The target is an HTH lysR-type domain-containing protein from a Thorarchaeota archaeon.

Target sequence: MEIVRSLRPRWKLWLEKSGVYVFGLGAYTLLRAIQKTGSLSEGARLAGMSYRYAWGVVRKIEKQLGVKLIETHRGGAVGGGGATVTEAALELMSVFSKIGDEFERVAARTFPRD

Starting nanobody, numbered sequentially along the chain: EVQLQASGGGLVQAGGSLRLSCAASGRTSTILAMAWFRQAPGKEREFVTAISRYGVSKSYTDSVKGRFTISRDNAKNTVYLEMNSLKPEDTAVYYCATDKDLGHAIDIFPLFIDYWGQGTQVTVSS

A model of the two together, with the target as the first chain:
């Protein structure tokens, strides 16, 4: 159908627990930024969040899932000290990215270009 | 380990067109999203456009919307940038870039670049 060939799908992806929102693109972006920078403060800045808001995002998910997502430690040249993402955080990020890639693959198959 | 080579730059008059290519080599199975950045003399490198792994999603900075088109040919591991209606303000070294972990979330892609290609010069005369 000619009209459909001019369209490209977009979608939003998030993970829920028992019908309650837990983890979406914002949380993914924050954790990825912490992973790359080694700092919650710098990671929050990179992700476009205040330090307080970023901490709240992490703590809420930790409470909902009963696991730690970051481990903080002394250090770093910038406030907030050092931080590393946990194995639980890595699993969430991996599942989120994998599902997103599958949506991309299906969309590409459904909307091919010549 | 990924190597990116941008090519296709040159000198063109305002209003003209150019097509840039970015060929990827090495462990190309890890290349997901691809982007173009540019750096004008005396300025910071800035984001221009990005394309998702399978080309479903594309993003453009406002100043190039409607004039530039990004595309990819995954069989050739190559991304293209068609630049039309070129302006002197588009004069810059153009770089292709990628992140080995992101293939679909191109809205956040400019934040997480793992590999940079060598640039190609684009000069637009008035």
């Amino acid at each position: 159908m000619e009209i459909v060939r001019s369209l490209r799908p977009r979608w939003k992806l998030w993970l829920e627990k028992s019908g309650v929102y837990v983890f979406g693109l914002g949380a993914y972006t924050l954790l990825r930024a912490i992973q790359k920078t080694g700092s919650l403060s710098e990671g929050a800045r990179l992700a476009g969040m205040s330090y307080r808001y970023a901490w709240g995002v992490v703590r809420k998910i930790e409470k909902q899932l009963g696991v730690k997502l970051i481990e903080t430690h002394r250090g770093g040249a910038v406030g907030g000290g050092g931080a590393t993402v946990t194995e639980a955080a890595l699993e969430l990020m991996s599942v989120f990215s994998k599902i997103g890639d599958e949506f991309e693959r299906v969309a590409a198959r459904t909307f091919p270009r010549d | 380990e990924v190597q990116l080579q941008a090519s296709g730059g040159g000198l063109v008059q305002a209003g003209g067109s150019l097509r840039l290519s970015c060929a990827a080599s090495g462990r190309t199975s890890t290349i997901l999203a691809m982007a173009w950045f540019r750096q004008a003399p005396g300025k910071e490198r800035e984001f221009v456009t990005a394309i998702s792994r399978y080309g479903v999603s594309k993003s453009y900075t406002d100043s190039v919307k409607g004039r530039f088109t990004i595309s990819r040919d995954n069989a050739k591991n190559t991304v293209y940038l068609e630049m039309n209606s070129l302006k002197p303000e588009d004069t810059a070294v153009y770089y292709c870039a990628t992140d080995k972990d992101l293939g679909h979330a191109i809205d956040i892609f400019p934040l997480f670049i793992d590999y940079w290609g060598q640039g190609t010069q684009v000069t637009v005369s008035s």

All structures and binding effects here are predicted by computation, not measured in the lab.

The first step is S52N/D107M. The binder's S52, in CDR2, hydrogen-bonds to target E104, and its D107, in CDR3, forms a salt bridge with target R10. In silico, the pair should sharply lower affinity. No reliable bound arrangement emerges, and the starting design remains the template. Disturbing either polar contact could be responsible.

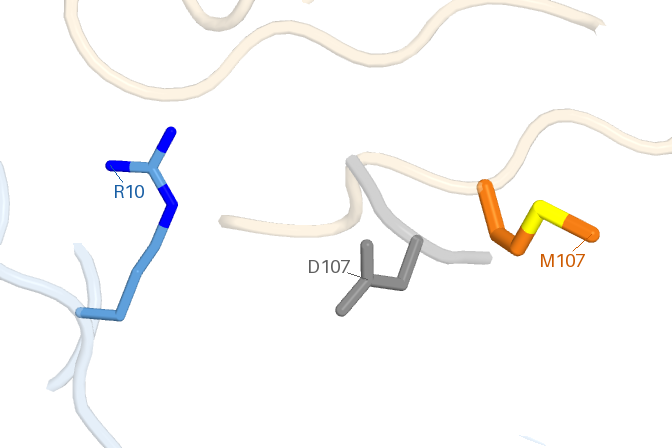
D107M beside target R10, with the old side chain gray, the new one orange and target residues blue. Only one of the repeated predictions is pictured each time, with dashes for its possible hydrogen bonds; the text follows the consensus of the predictions, so the two can differ.

Next, K58T/I113V changes a CDR2 and a CDR3 residue, neither in steady contact with the target. Introduced into this binder, the pair is predicted to be neutral and is not kept. V113 grazes target K36. Binder S57 gains a hydrogen bond to target R10, perhaps offsetting the loss of D107's salt bridge and some H104 contacts.

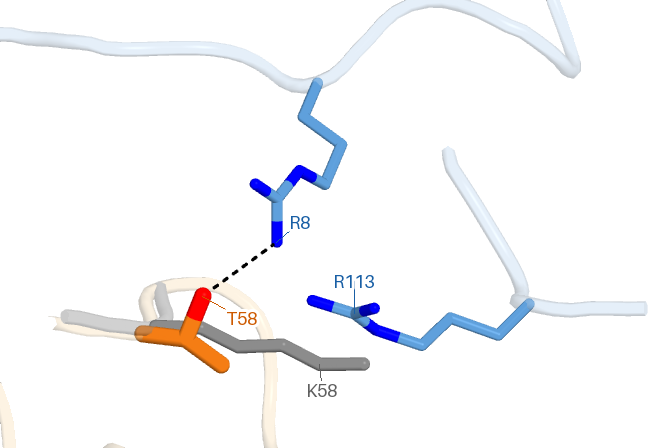
K58T with target R8 and R113.

H104W replaces a CDR3 histidine that lies against target S97, G100 and D101 and hydrogen-bonds to the S97 backbone. Provided it is present, the binder's hold is expected to tighten. Tryptophan keeps those contacts and also reaches target W11, L13, F96 and E104. Its larger ring probably covers hydrophobic surface that histidine leaves exposed. This variant becomes the template.

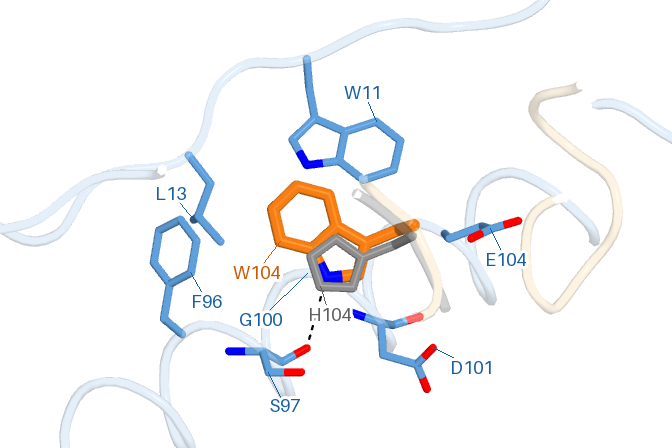
H104W among target W11, L13, F96, S97, G100, D101 and E104.

L32K/D101G/I113V spans CDR1 and CDR3. Binder L32 has no steady contact and I113 brushes target K36, while binder D101 rests against target R32, forms a salt bridge with it and has a backbone hydrogen bond to target S97. The variant is predicted to bind better. K32 hydrogen-bonds to target S97 and pairs with target D101, G101 makes only light contacts, and binder L102 reaches target F96. The new charge pair plausibly helps, though this step cannot separate the mutations. All three enter the template.

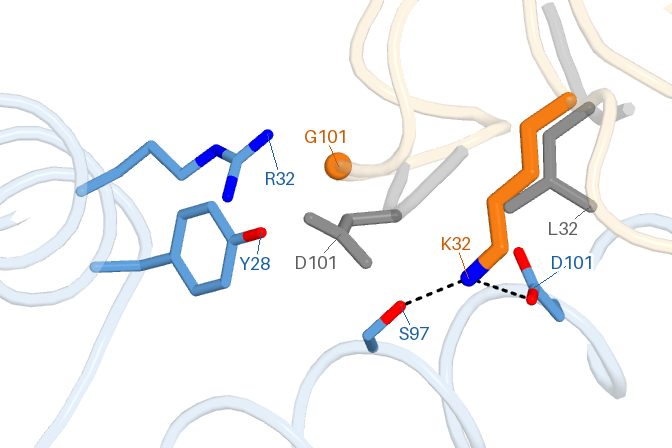
D101G and L32K with target Y28, R32, S97 and D101.

Y54K/G103F/W104N follows. Binder Y54, in CDR2, lies along target E104 and R105, with a backbone hydrogen bond to E104. In CDR3, G103 skims target D101 and E104, and W104 covers the patch around target F96. In the model, the combination likely disfavors complex formation strongly. It yields no dependable pose and is dropped. Lost aromatic contacts, crowding at position 103 or a lysine near target R105 could each contribute.

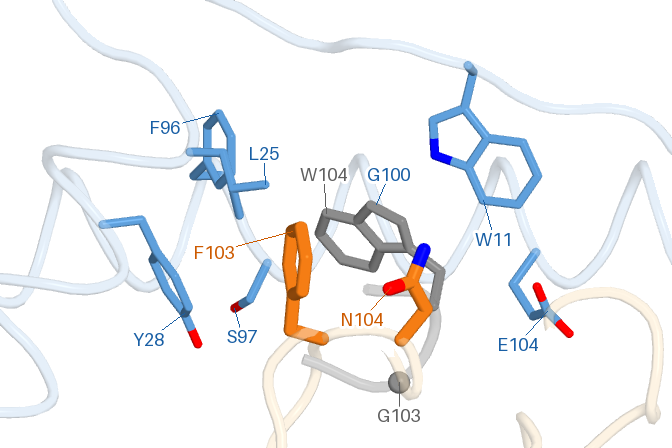
W104N and G103F with target W11, L25, Y28, F96, S97, G100 and E104.

K58T/W104F alters the same tryptophan, along with a lysine that in this template sits near the like-charged target R113. In silico, the pair should leave affinity about the same, so the template stays. F104 retains target L13 and F96 but loses W11 and D101, and T58 just reaches target R113. A smaller aromatic ring seems tolerable here, although relief of charge repulsion could mask a cost.

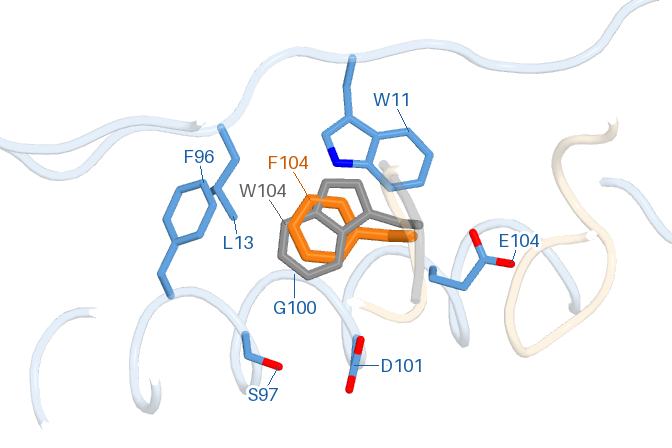
W104F with target W11, L13, F96, S97, G100, D101 and E104.

I108R replaces a CDR3 residue resting on target Y28. Introduced into this binder, it is a neutral change for predicted binding and is not adopted. Arginine contacts target L25 and hydrogen-bonds to the target W11 backbone. These gains may be cancelled by its closeness to the positive target R10 and by lost polar contacts at binder K32 and R53.

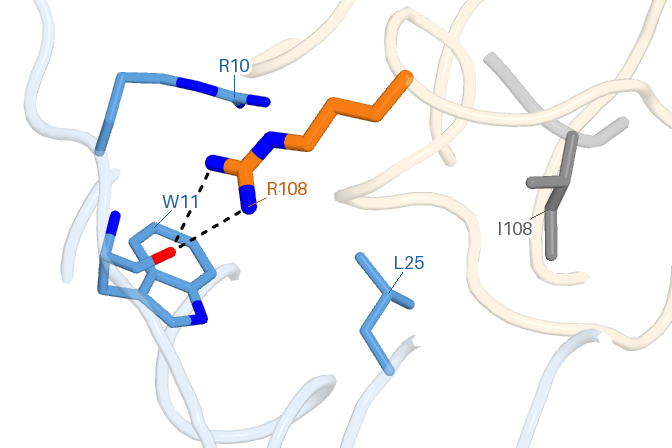
I108R with target R10, W11 and L25, the old binder laid onto the new pose.

K32Q changes the CDR1 lysine that bonds to target S97 and D101. With it present, the modelled hold loosens. Glutamine only grazes target D101, making neither the salt bridge nor the hydrogen bond. This suggests that the positive charge matters, and the template keeps K32.

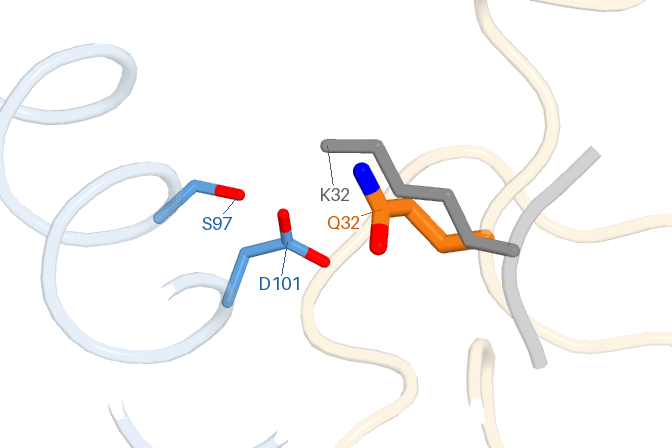
K32Q with target S97 and D101.

S52T adds a methyl group to the CDR2 serine that hydrogen-bonds to target E104. The variant is computed to bind worse and is set aside. Threonine keeps the bond and presses against E104, but binder R53 loses its bonds to target D101 and E104, and binder V56 leaves target P9. The added bulk may displace the loop.

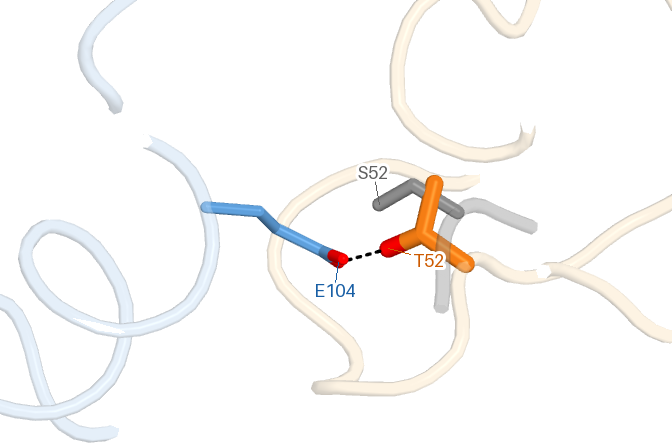
S52T with target E104.

A105Y/P110R changes two CDR3 residues: A105 lightly touches target L25, and P110 has no steady partner. By prediction, the pair likely favors complex formation. Y105 settles against L25 and binder G103 gains a backbone hydrogen bond to target D101, while R110 finds no lasting contact. The ring's cover of a hydrophobic side chain is the more visible explanation, but the mutations arrive together. Both join the template.

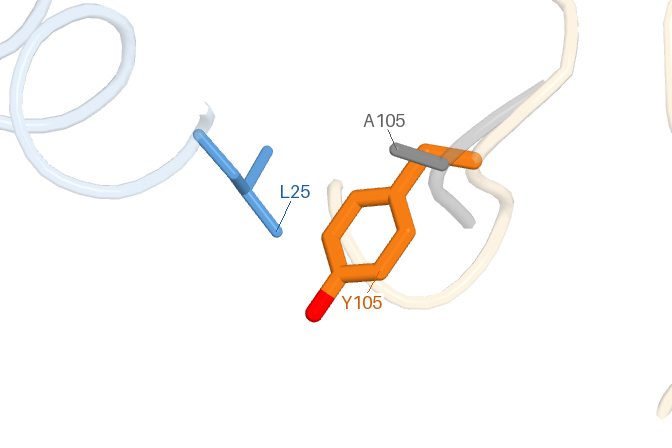
A105Y with target L25.

In S57N/W104F/L111E, binder S57 in CDR2 starts out brushing target R10 and E104, L111 in CDR3 brushes target T29 and L46, and W104 covers its hydrophobic patch. In silico, the set should lower affinity, and it is not kept. N57 hydrogen-bonds to target R10, but F104 no longer reaches target W11, L13 or D101, and E111 puts a charge near target L46. W104F was tolerated alongside K58T, so it cannot be assigned the blame alone.

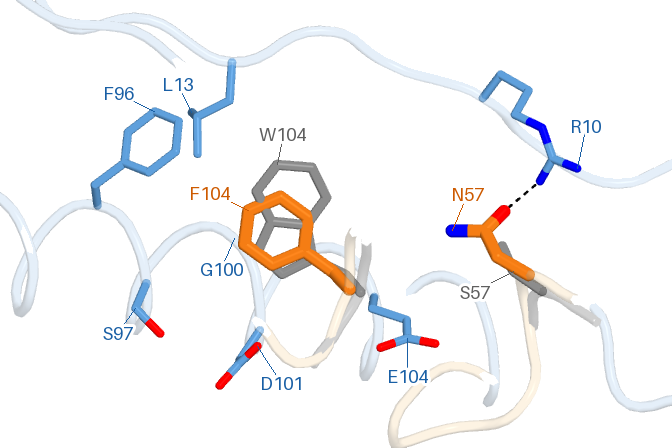
W104F and S57N with target R10, L13, F96, S97, G100, D101 and E104.

K58G/Y105S shrinks a lysine that now lacks steady contact and the tyrosine lying on target L25. Introduced into this binder, the pair is a large predicted setback and is discarded. S105 still meets L25 and G58 grazes target R10. Binder Y54 and V56 lose their backbone hydrogen bonds to target E104, which binder S57 engages instead. Glycine may let CDR2 rearrange, adding to the cost of the missing ring.

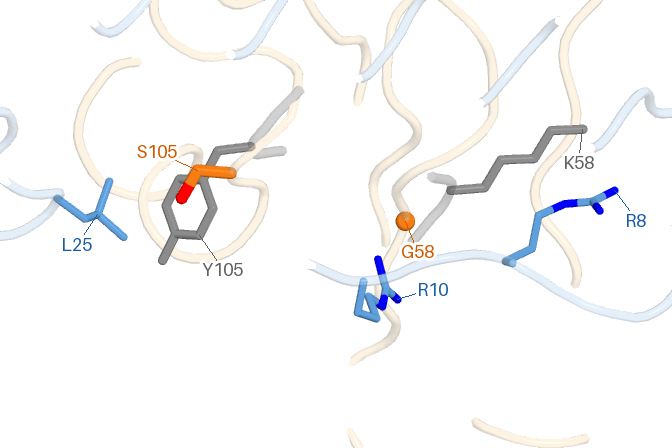
Y105S and K58G with target R8, R10 and L25.

A33T changes a CDR1 residue with no steady target contact. With it present, the binder's hold is expected to loosen, so the template is unchanged. Threonine makes no contact either, and the interface does not explain the result.

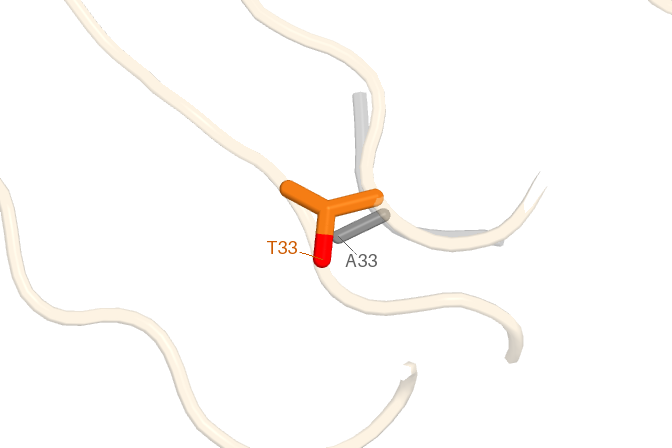
A33T, with no target residue close enough to be drawn.

A33T/K58T combines two mutations at positions without steady contacts. This variant is predicted to bind worse and is also dropped. Neither threonine engages the target, while binder K32 fits less closely against target D101 and binder D99 loses its salt bridge to target R32. A33T alone may account for the decline.

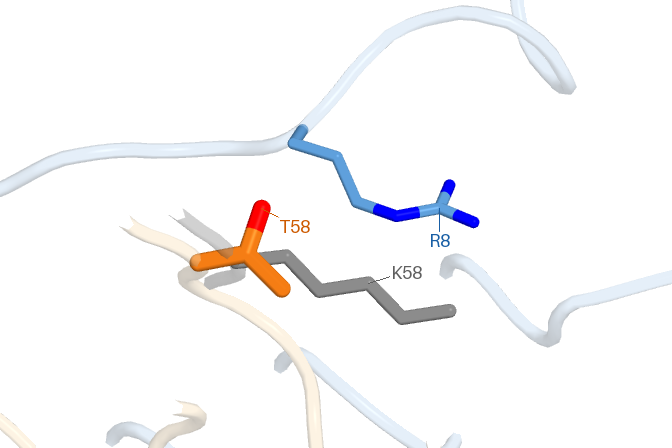
K58T with target R8.

Y105A removes the ring from target L25 while leaving binder R110 in place. In the model, it likely disfavors complex formation. Alanine scarcely reaches L25, and binder G103 loses its backbone bond to target D101. This isolates a contribution from the tyrosine, which stays in the template.

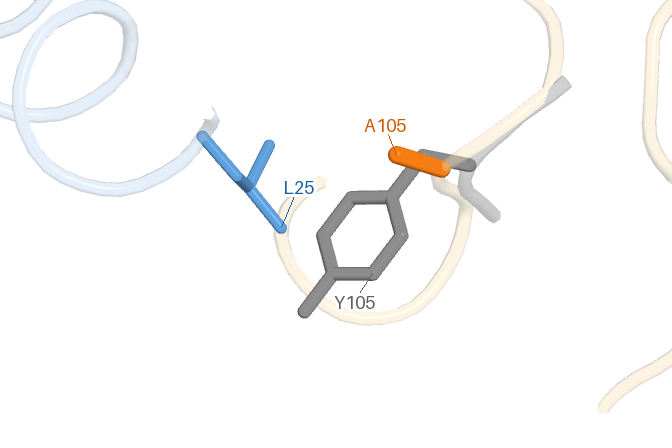
Y105A with target L25.

G101I/I108S changes two CDR3 residues: G101 has a backbone hydrogen bond to target S97, and I108 now only brushes target R32. In silico, the pair should greatly lower affinity, and it is not adopted. I101 keeps the bond and contacts target Y28 and R32, but binder L102 loses target F96 and S108 has no steady partner. A branched side chain at 101 may distort the loop, though I108S could share responsibility.

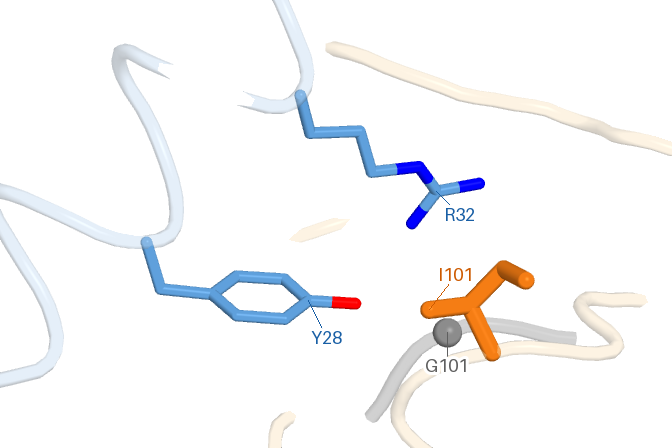
G101I with target Y28 and R32.

The best design carries L32K/D101G/H104W/A105Y/P110R/I113V. It is predicted to bind far better than the starting design, with a confidently modelled interface.

Final sequence: EVQLQASGGGLVQAGGSLRLSCAASGRTSTIKAMAWFRQAPGKEREFVTAISRYGVSKSYTDSVKGRFTISRDNAKNTVYLEMNSLKPEDTAVYYCATDKGLGWYIDIFRLFVDYWGQGTQVTVSS

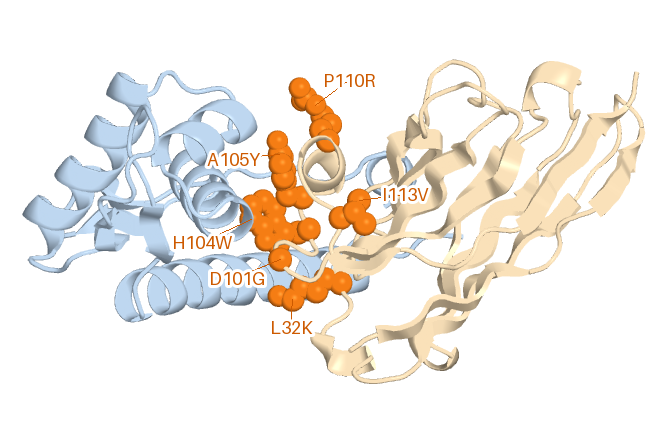
The final complex, with the target pale blue, the binder pale orange and side chains that differ from the start as orange spheres.

Against this target, the predictions favor aromatic CDR3 side chains on hydrophobic surface: tryptophan at binder position 104 over target W11, L13 and F96, and tyrosine at 105 against target L25. Binder L102 adds contact with target Y28 and F96, and F112 with target R32, A33 and K36. The favored charges complement the target, with lysine at binder position 32 facing target D101, and binder D99 and D114 facing target R32. In CDR2, a small serine at 52 and the backbones of Y54 and V56 hold target E104.

The predictions argue against neutralizing binder K32, shrinking Y105, or placing threonine at 33 or 52. They also favor keeping glycine at binder positions 58's neighbours out of the question only on weak evidence: K58G, like bulky replacements of G101 and G103, appears solely in combinations, each with a large predicted loss. Binder position 108 tolerates arginine with no predicted gain, and R110 and V113 are carried along without evidence that either helps by itself.